# Substitutions in a nanobody against a DUF861 domain-containing protein

The target is a bacterial DUF861 domain-containing protein.

Target sequence: MRATRDELPILFGAEPATVRGADWEGLRAMIVSLPAGTDLAPVLKGLPNDLCPCPHWGYVLKGRIRVTYAEGEEILRAGDLFYLPPGHTPLVEEDVEFVEFSRPAEHQAVLDVVERNVAAAGAA

Starting nanobody, numbered sequentially along the chain: QVQLQESGGGSVQAGGSLRLSCVASGSTDSIYLMDWYRQAPGKQRELVAGIYYSGKTKYGDFVKGRFTISRDNAKNTVYLQMDSLKPEDTAVYYCAALKWNFATGGEKYWGHGTQVTVSS

Co-folded model of the target and the binder:
């Protein structure tokens, strides 16, 4: 099975910031597009230590992301294969597109928290 | 800046139906969530229904399957189909849009409202 970005269902967001993906054989396969300046830290509140606990495996197609951990940071750039262990928060420095794979239940738990935080900010 | 324009309100007998529309114009990128709220005289504004850019929906408890929200992202339009209307549904119905920018946060926009009156 295969899909292009635009064929994948939107799991979260609105253009230009989208997480698109499908659950294939127990793995969530995603294509993520995020504009420069995207900072996920405010929407991760309520997760353990306010950090994303979902491990990510992926590949950066374009752009640059700064990933902060409890004990440092790293920069992901176009052409990087990556693994993000639990306890990370990304900041997008240049418009990014990347492929990501995660376990569906762990990823969905993060999305549910993110959606609640976005909805709560809009209610004020 | 987002401008929201509701239409489709009016008067109907109990048991009847109405369809509301709301068109967003202006800077319509990043409209993450579109909602319908209602407010009756002397009451607080309450959520009727919401629909995310993804098509996921939410409904207020009082709806009980009588209303259906839908969205056309290409037209920046949200619809509310209201069936089996009751006199207690009489209110001004407001469209709302939440823009969400992960760099700058959320901003909520409101329409001017459209009156729905349900006669017994």

All structures and binding changes here are computational predictions, not measurements.

## Tyr53Ser

We evaluate Tyr53Ser, in the binder's CDR2, and the variant is predicted to bind far more weakly than the starting design, our first baseline. Tyr53 lies against a target loop, touching Ile10, Gly13, Ala14 and Glu15. With serine, no reliable binding arrangement emerges. Serine keeps a hydroxyl but lacks the ring, suggesting that this loop needs tyrosine's broad surface. Tyr53 stays.

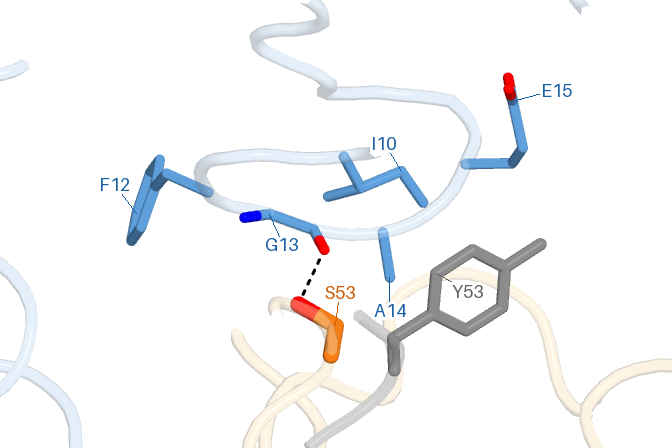
Tyr53Ser, with the old side chain in gray, the new one in orange, and target residues Ile10, Phe12, Gly13, Ala14 and Glu15 in blue. Only one of the repeated predictions is pictured each time, with dashes for its possible hydrogen bonds; the text follows the consensus of the predictions, so the two can differ.

## Asp29Ser and Leu33Ile

Carrying Asp29Ser and Leu33Ile in CDR1, the nanobody is expected to be a stronger binder than the baseline. Position 29 only grazes target Glu15, before and after. Leu33 has no consistent partner, whereas Ile33 rests on Ala119 in a target helix. Isoleucine's different branching may improve the fit, and removing a negative charge near Glu15 may ease repulsion, but we cannot separate the two effects. Both substitutions enter the baseline.

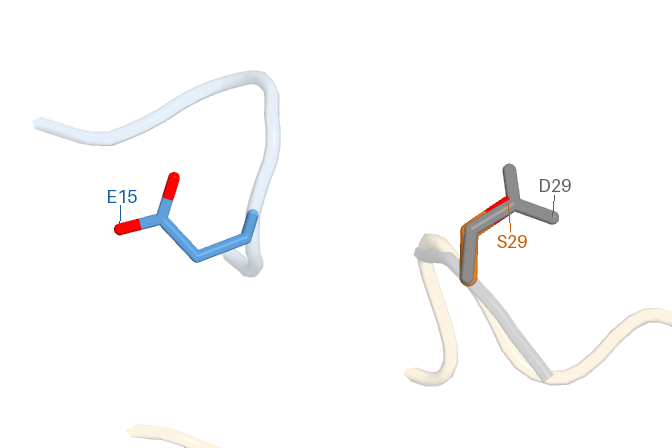
Asp29Ser beside target Glu15.

## Tyr32Phe

When Tyr32Phe is modeled in CDR1, the stability of the complex is essentially unaffected. Either ring sits against target Phe12, Gly13 and Val118. Removing the hydroxyl costs a hydrogen bond to target Glu115, while binder Tyr52 gains contact with that glutamate. The ring seems to matter more than the hydroxyl, or the new contact may offset the loss. The baseline is unchanged.

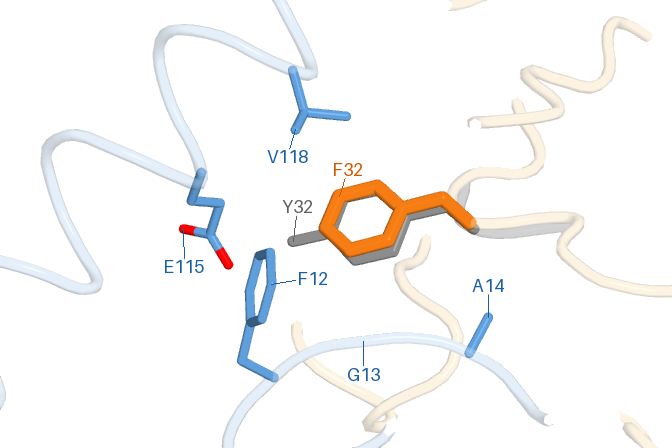
Tyr32Phe with target Phe12, Gly13, Ala14, Glu115 and Val118.

## Trp100Tyr

Judged against the baseline, the Trp100Tyr variant's predicted hold on the target is firmer. In CDR3, both side chains meet the target's helical residues Val43, Val118 and Ala121. Elsewhere, binder Lys108 comes to rest on target Gly122. The smaller ring may fit this nonpolar patch more comfortably and let the rest of the loop settle. Tyr100 is carried forward.

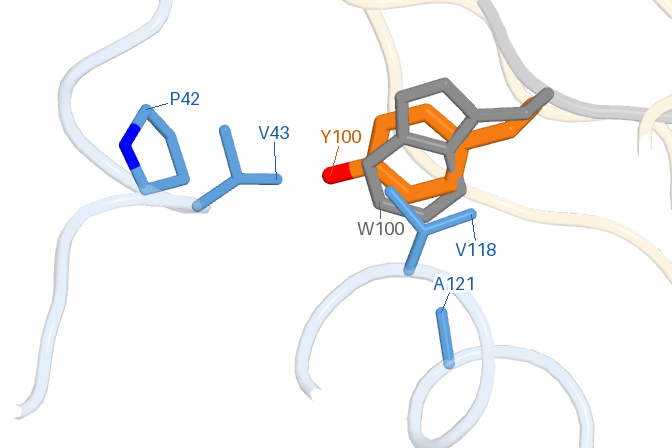
Trp100Tyr among target Pro42, Val43, Val118 and Ala121.

## Ile31Val, Tyr53Glu and Ser54Asn

If we introduce Ile31Val, Tyr53Glu and Ser54Asn, we see much looser predicted binding. In the baseline, Ile31 of CDR1 skims target Ala14, Ser54 of CDR2 touches target Ile10, and Tyr53 covers the loop containing both. The variant cannot be placed on the target with confidence. Trading a ring for a negative charge near target Glu15 is a plausible cause, although the other substitutions may contribute. None is kept.

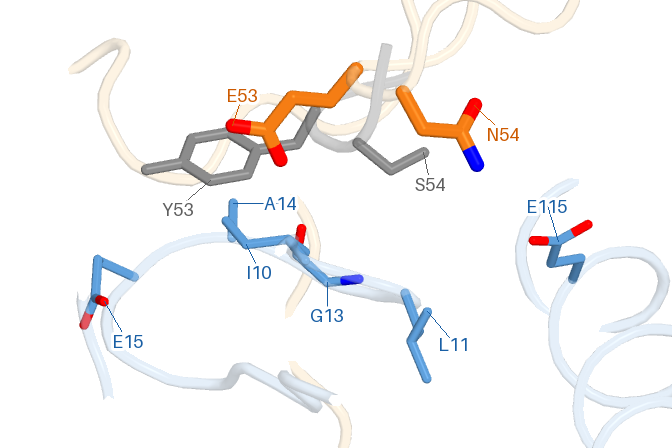
Tyr53Glu and Ser54Asn near target Ile10, Leu11, Gly13, Ala14, Glu15 and Glu115.

## Tyr53Asp, Tyr100Val and Gly106Val

Predicted affinity after Tyr53Asp, Tyr100Val and Gly106Val is sharply reduced. The binder gives up two rings, one on the target's Ile10 loop and one on its Val43, Val118 and Ala121. Gly106, which just brushes target Ala121, becomes a bulkier residue that could restrict CDR3. The resulting complex is too uncertain to show new contacts, and any of these changes could be responsible. The baseline stands.

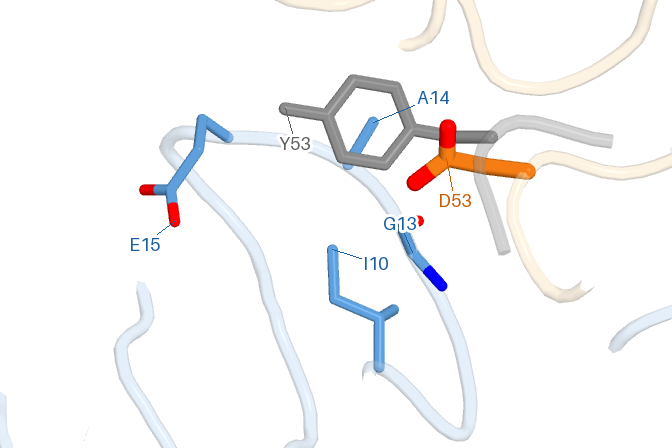
Tyr53Asp with target Ile10, Gly13, Ala14 and Glu15.

## Ile31Arg and Tyr53Trp

We evaluate Ile31Arg with Tyr53Trp, and this binder is computed to bind far more weakly than the baseline. It finds no dependable position on the target. Tryptophan is aromatic, but it may be too large for the place tyrosine occupies on the target's Ile10 loop. Arginine also puts a long, charged chain where Ile31 only skims target Ala14, so the cause remains open. Both are discarded.

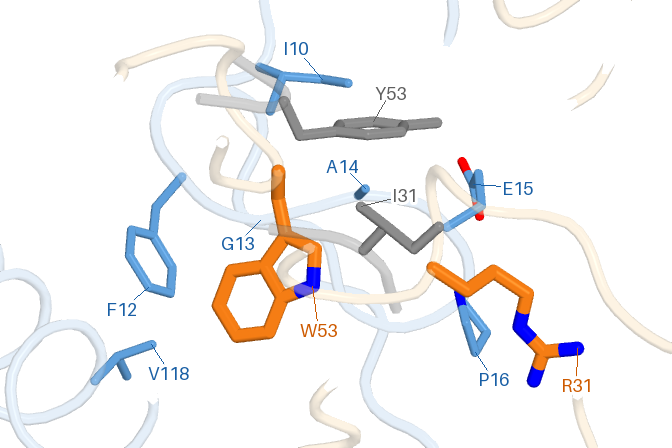
Tyr53Trp and Ile31Arg beside target Ile10, Phe12 through Pro16, and Val118.

## Ser54Thr, Tyr100Arg and Ala103Val

Carrying Ser54Thr, Tyr100Arg and Ala103Val, the nanobody is expected to be a much weaker binder than the baseline. Its placement is uncertain, so we reason from the old contacts. Arginine would bring a charge to the target's nonpolar Val43, Val118 and Ala121. Ser54 and CDR3's Ala103 sit against target Ile10 and Gly37, respectively, where branched side chains might fit poorly. We keep none of the three.

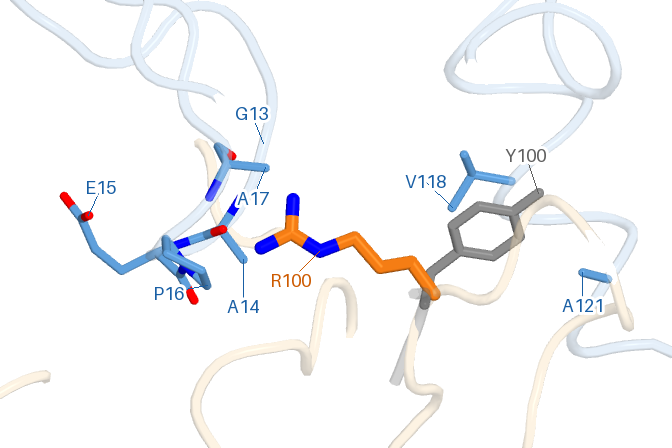
Tyr100Arg, with the variant overlaid on the earlier design's pose, near target Gly13 through Ala17, Val118 and Ala121.

## Ser30Asn

When Ser30Asn is modeled in CDR1, the complex is about as stable as before. The backbone at position 30 forms a hydrogen bond with the backbone of target Glu15 in both designs. That bond uses no side-chain atoms, which probably explains why one small polar residue can stand in for another. The baseline does not change.

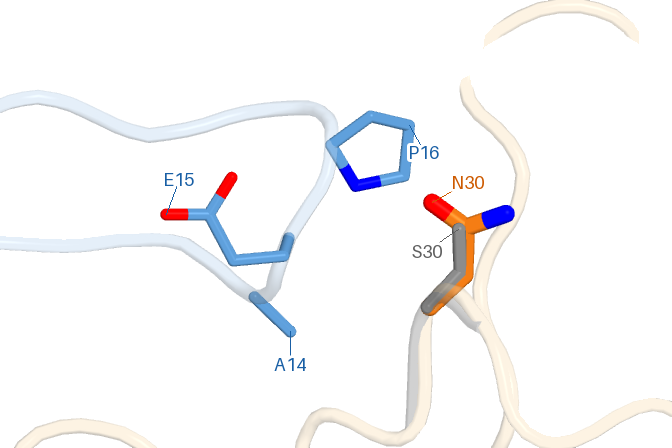
Ser30Asn next to target Ala14, Glu15 and Pro16.

## Leu98Ser and Tyr100Leu

Judged against the baseline, the variant with Leu98Ser and Tyr100Leu has a looser predicted hold. In CDR3, Leu98 leans on target Val118 and Gly122, whereas serine makes no lasting contact. Leu100 keeps target Val118 and reaches Phe12, but leaves Val43 and Ala121.

The losses spread: binder Ile33 parts from target Ala119, and binder Phe102 loses both its contact with target Val118 and its backbone hydrogen bond to Asp39. Together, the smaller side chains seem to unsettle how CDR3 sits. Neither is retained.

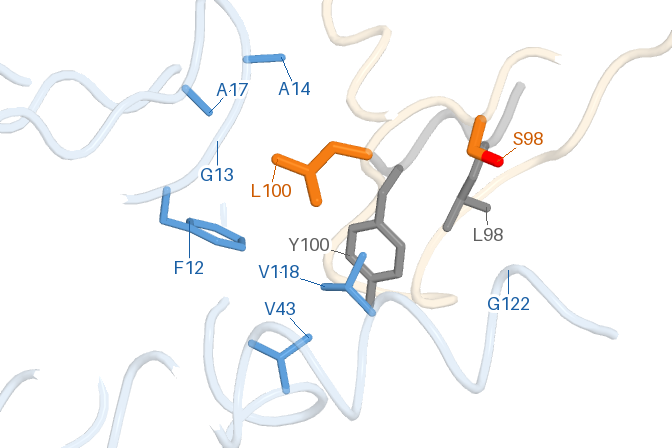
Tyr100Leu and Leu98Ser with target residues including Phe12, Val43, Val118 and Gly122.

## Ser29Arg

If we introduce Ser29Arg, predicted binding stays about level. Ser29 lightly touches target Glu15 and Pro16, and the longer arginine settles against Pro16. Despite its positive charge, it forms no salt bridge with Glu15. This position appears to be peripheral, so the added contact may be worth little. Ser29 remains.

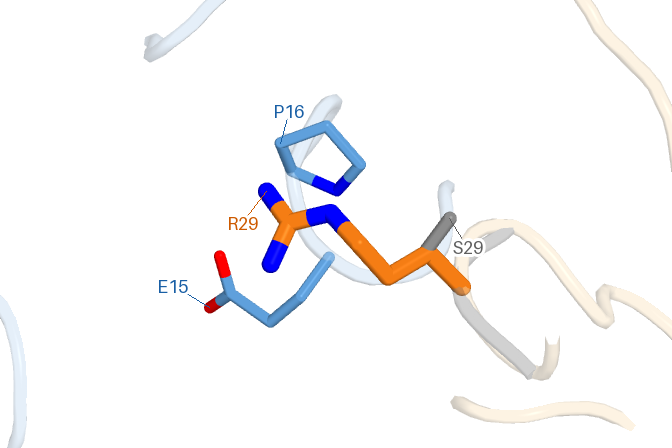
Ser29Arg beside target Glu15 and Pro16.

## Tyr100Phe

Computed affinity after Tyr100Phe is greatly reduced. The ring keeps target Val118 but exchanges Val43 and Ala121 for the loop residues Gly13, Ala14 and Ala17. Binder Ile33 loses target Ala119, binder Leu98 loses target Gly122, and the backbone hydrogen bond from binder Phe102 to target Asp39 disappears. A new contact between binder Tyr32 and target Glu115 does not compensate.

Only a hydroxyl has been removed. Tyrosine and tryptophan both carry a polar group, which may help orient the ring toward the helices, although neither shows a hydrogen bond to the target that would confirm this. Tyr100 stays.

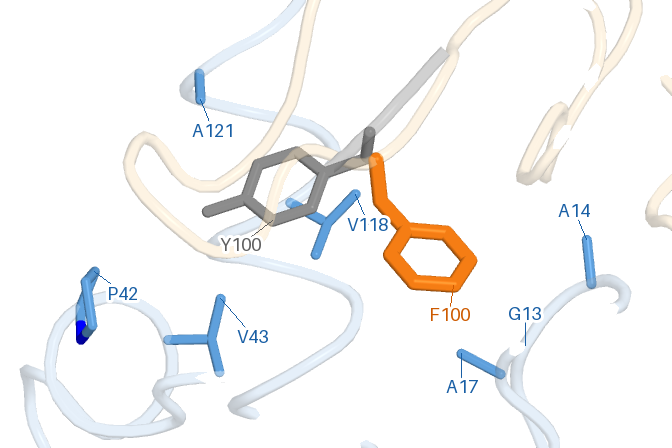
Tyr100Phe with target Gly13, Ala14, Ala17, Pro42, Val43, Val118 and Ala121.

## Ser30Asn, Tyr32Phe and Asn101Asp

We evaluate Ser30Asn, Tyr32Phe and Asn101Asp together, and this binder is predicted to bind more strongly than the baseline. Asn30 preserves the backbone hydrogen bond to target Glu15, and Phe32 preserves the ring's contacts with target Phe12, Gly13, Ala14 and Val118. Position 101, in CDR3, has no regular partner in either design.

These contacts do not explain the gain. The two CDR1 substitutions each make little difference alone, but Asn101Asp is not tested separately, and the combination may be what matters. All three join the baseline.

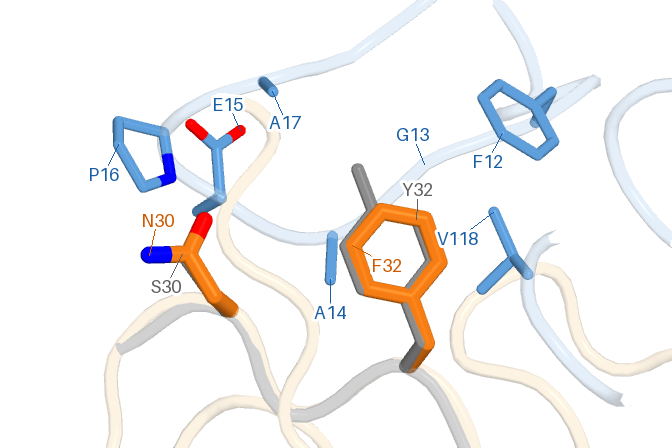
Tyr32Phe and Ser30Asn alongside target Phe12 through Ala17 and Val118.

## Phe32Val, Ala103His and Lys108Tyr

Carrying Phe32Val, Ala103His and Lys108Tyr, the nanobody is expected to be a weaker binder than the baseline. Val32 still touches target Phe12 but no longer reaches Gly13, Ala14 or Val118, and binder Lys56 stops packing against target Glu115. In CDR3, His103 adds a hydrogen bond to the backbone of target Gly37, and Tyr108 makes fuller contact with target Gly122. Losing the ring at 32 may outweigh these additions, though its effect is not isolated. The variant is set aside.

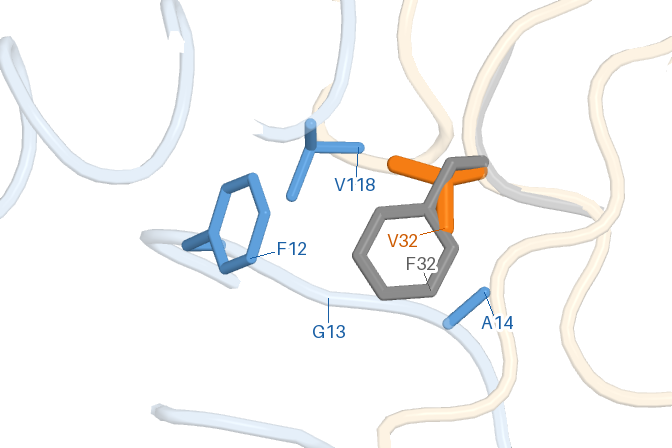
Phe32Val with target Phe12, Gly13, Ala14 and Val118.

## Tyr53His and Phe102Lys

When Tyr53His and Phe102Lys are modeled, the complex is strongly destabilized. Phe102 of CDR3 normally nestles among target Phe12, Ala17, Thr38, Leu40, Val43 and Val118, with its backbone hydrogen-bonded to Asp39. A lysine charge is likely to be costly in this mostly nonpolar setting, while histidine offers the target's Ile10 loop a smaller, more polar ring. No trustworthy bound structure results, and we cannot divide the blame. Neither substitution is kept.

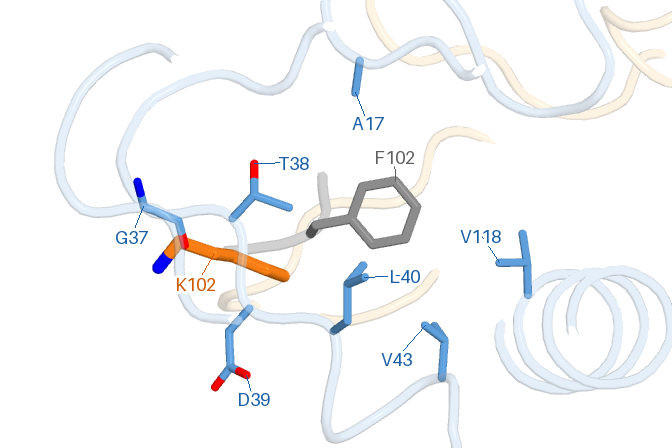
Phe102Lys among target Ala17, Gly37 through Leu40, Val43 and Val118.

## Ile31Pro, Tyr53Phe and Leu98Gln

Judged against the baseline, the variant with Ile31Pro, Tyr53Phe and Leu98Gln has a far looser predicted hold. Yet Pro31 still skims target Ala14, and Phe53 keeps tyrosine's partners. Gln98 retains target Ala119 and Gly122, while replacing packing against Val118 with a hydrogen bond to its backbone.

Such modest shifts do not account for so large a loss. Proline may strain CDR1, the hydroxyl at 53 may matter, or glutamine may suit the nonpolar helix face poorly. The baseline is retained.

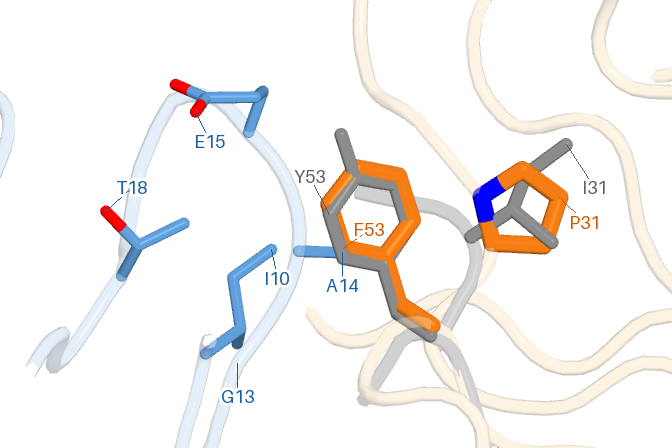
Tyr53Phe and Ile31Pro near target Ile10, Gly13, Ala14, Glu15 and Thr18.

## Lys56Tyr

If we introduce Lys56Tyr in CDR2, we see looser predicted binding. Lys56 lies against target Glu115 and forms a salt bridge with it, whereas tyrosine finds no consistent partner. A flexible, positively charged chain appears to suit this acidic site better than a neutral ring. Lys56 stays.

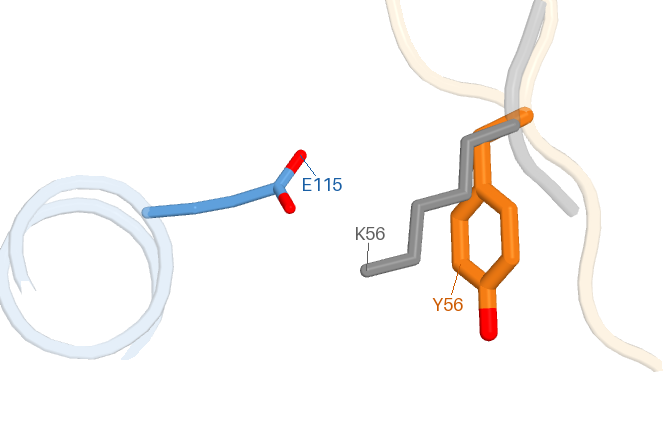
Lys56Tyr beside target Glu115.

## The resulting design

The best design overall is the baseline reached with Ser30Asn, Tyr32Phe and Asn101Asp, which also inherits Asp29Ser, Leu33Ile and Trp100Tyr. It is predicted to bind far more strongly than the starting nanobody, and its interface is modeled with confidence.

Final sequence: QVQLQESGGGSVQAGGSLRLSCVASGSTSNIFIMDWYRQAPGKQRELVAGIYYSGKTKYGDFVKGRFTISRDNAKNTVYLQMDSLKPEDTAVYYCAALKYDFATGGEKYWGHGTQVTVSS

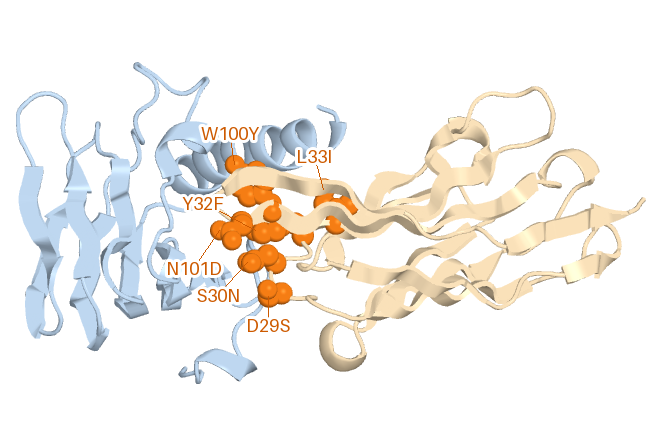
The whole final complex, with the target in pale blue, the binder in pale orange, and side chains that differ from the start as orange spheres.

## What this target wants from a binder

The predictions favor aromatic side chains spread over a largely nonpolar surface. Binder Tyr53 covers target Ile10 and Gly13 through Glu15. Every variant that replaces it fares far worse, although only serine is tested alone. Position 32 spans target Phe12 and Val118 with either phenylalanine or tyrosine. Position 100, against target Val43, Val118 and Ala121, is more selective: tyrosine beats tryptophan, and phenylalanine falls far behind tyrosine. Binder Phe102 fills the neighboring hydrophobic site, though the case for it rests mainly on its contacts.

Around these rings, the predictions favor aliphatic Ile33 and Leu98 against the target helix bearing Ala119, and a positive Lys56 opposite target Glu115. The best design also keeps backbone hydrogen bonds from binder positions 30 and 102 to target Glu15 and Asp39. Positions 29 and 30 tolerate some side-chain variety.

The predictions argue against replacing the central rings with small or charged residues, making position 98 polar, or giving up the salt bridge, though the first two warnings draw mostly on combined substitutions. They also caution against assuming that a small change is safe: removing a tyrosine hydroxyl makes little difference at position 32, yet greatly reduces predicted affinity at position 100.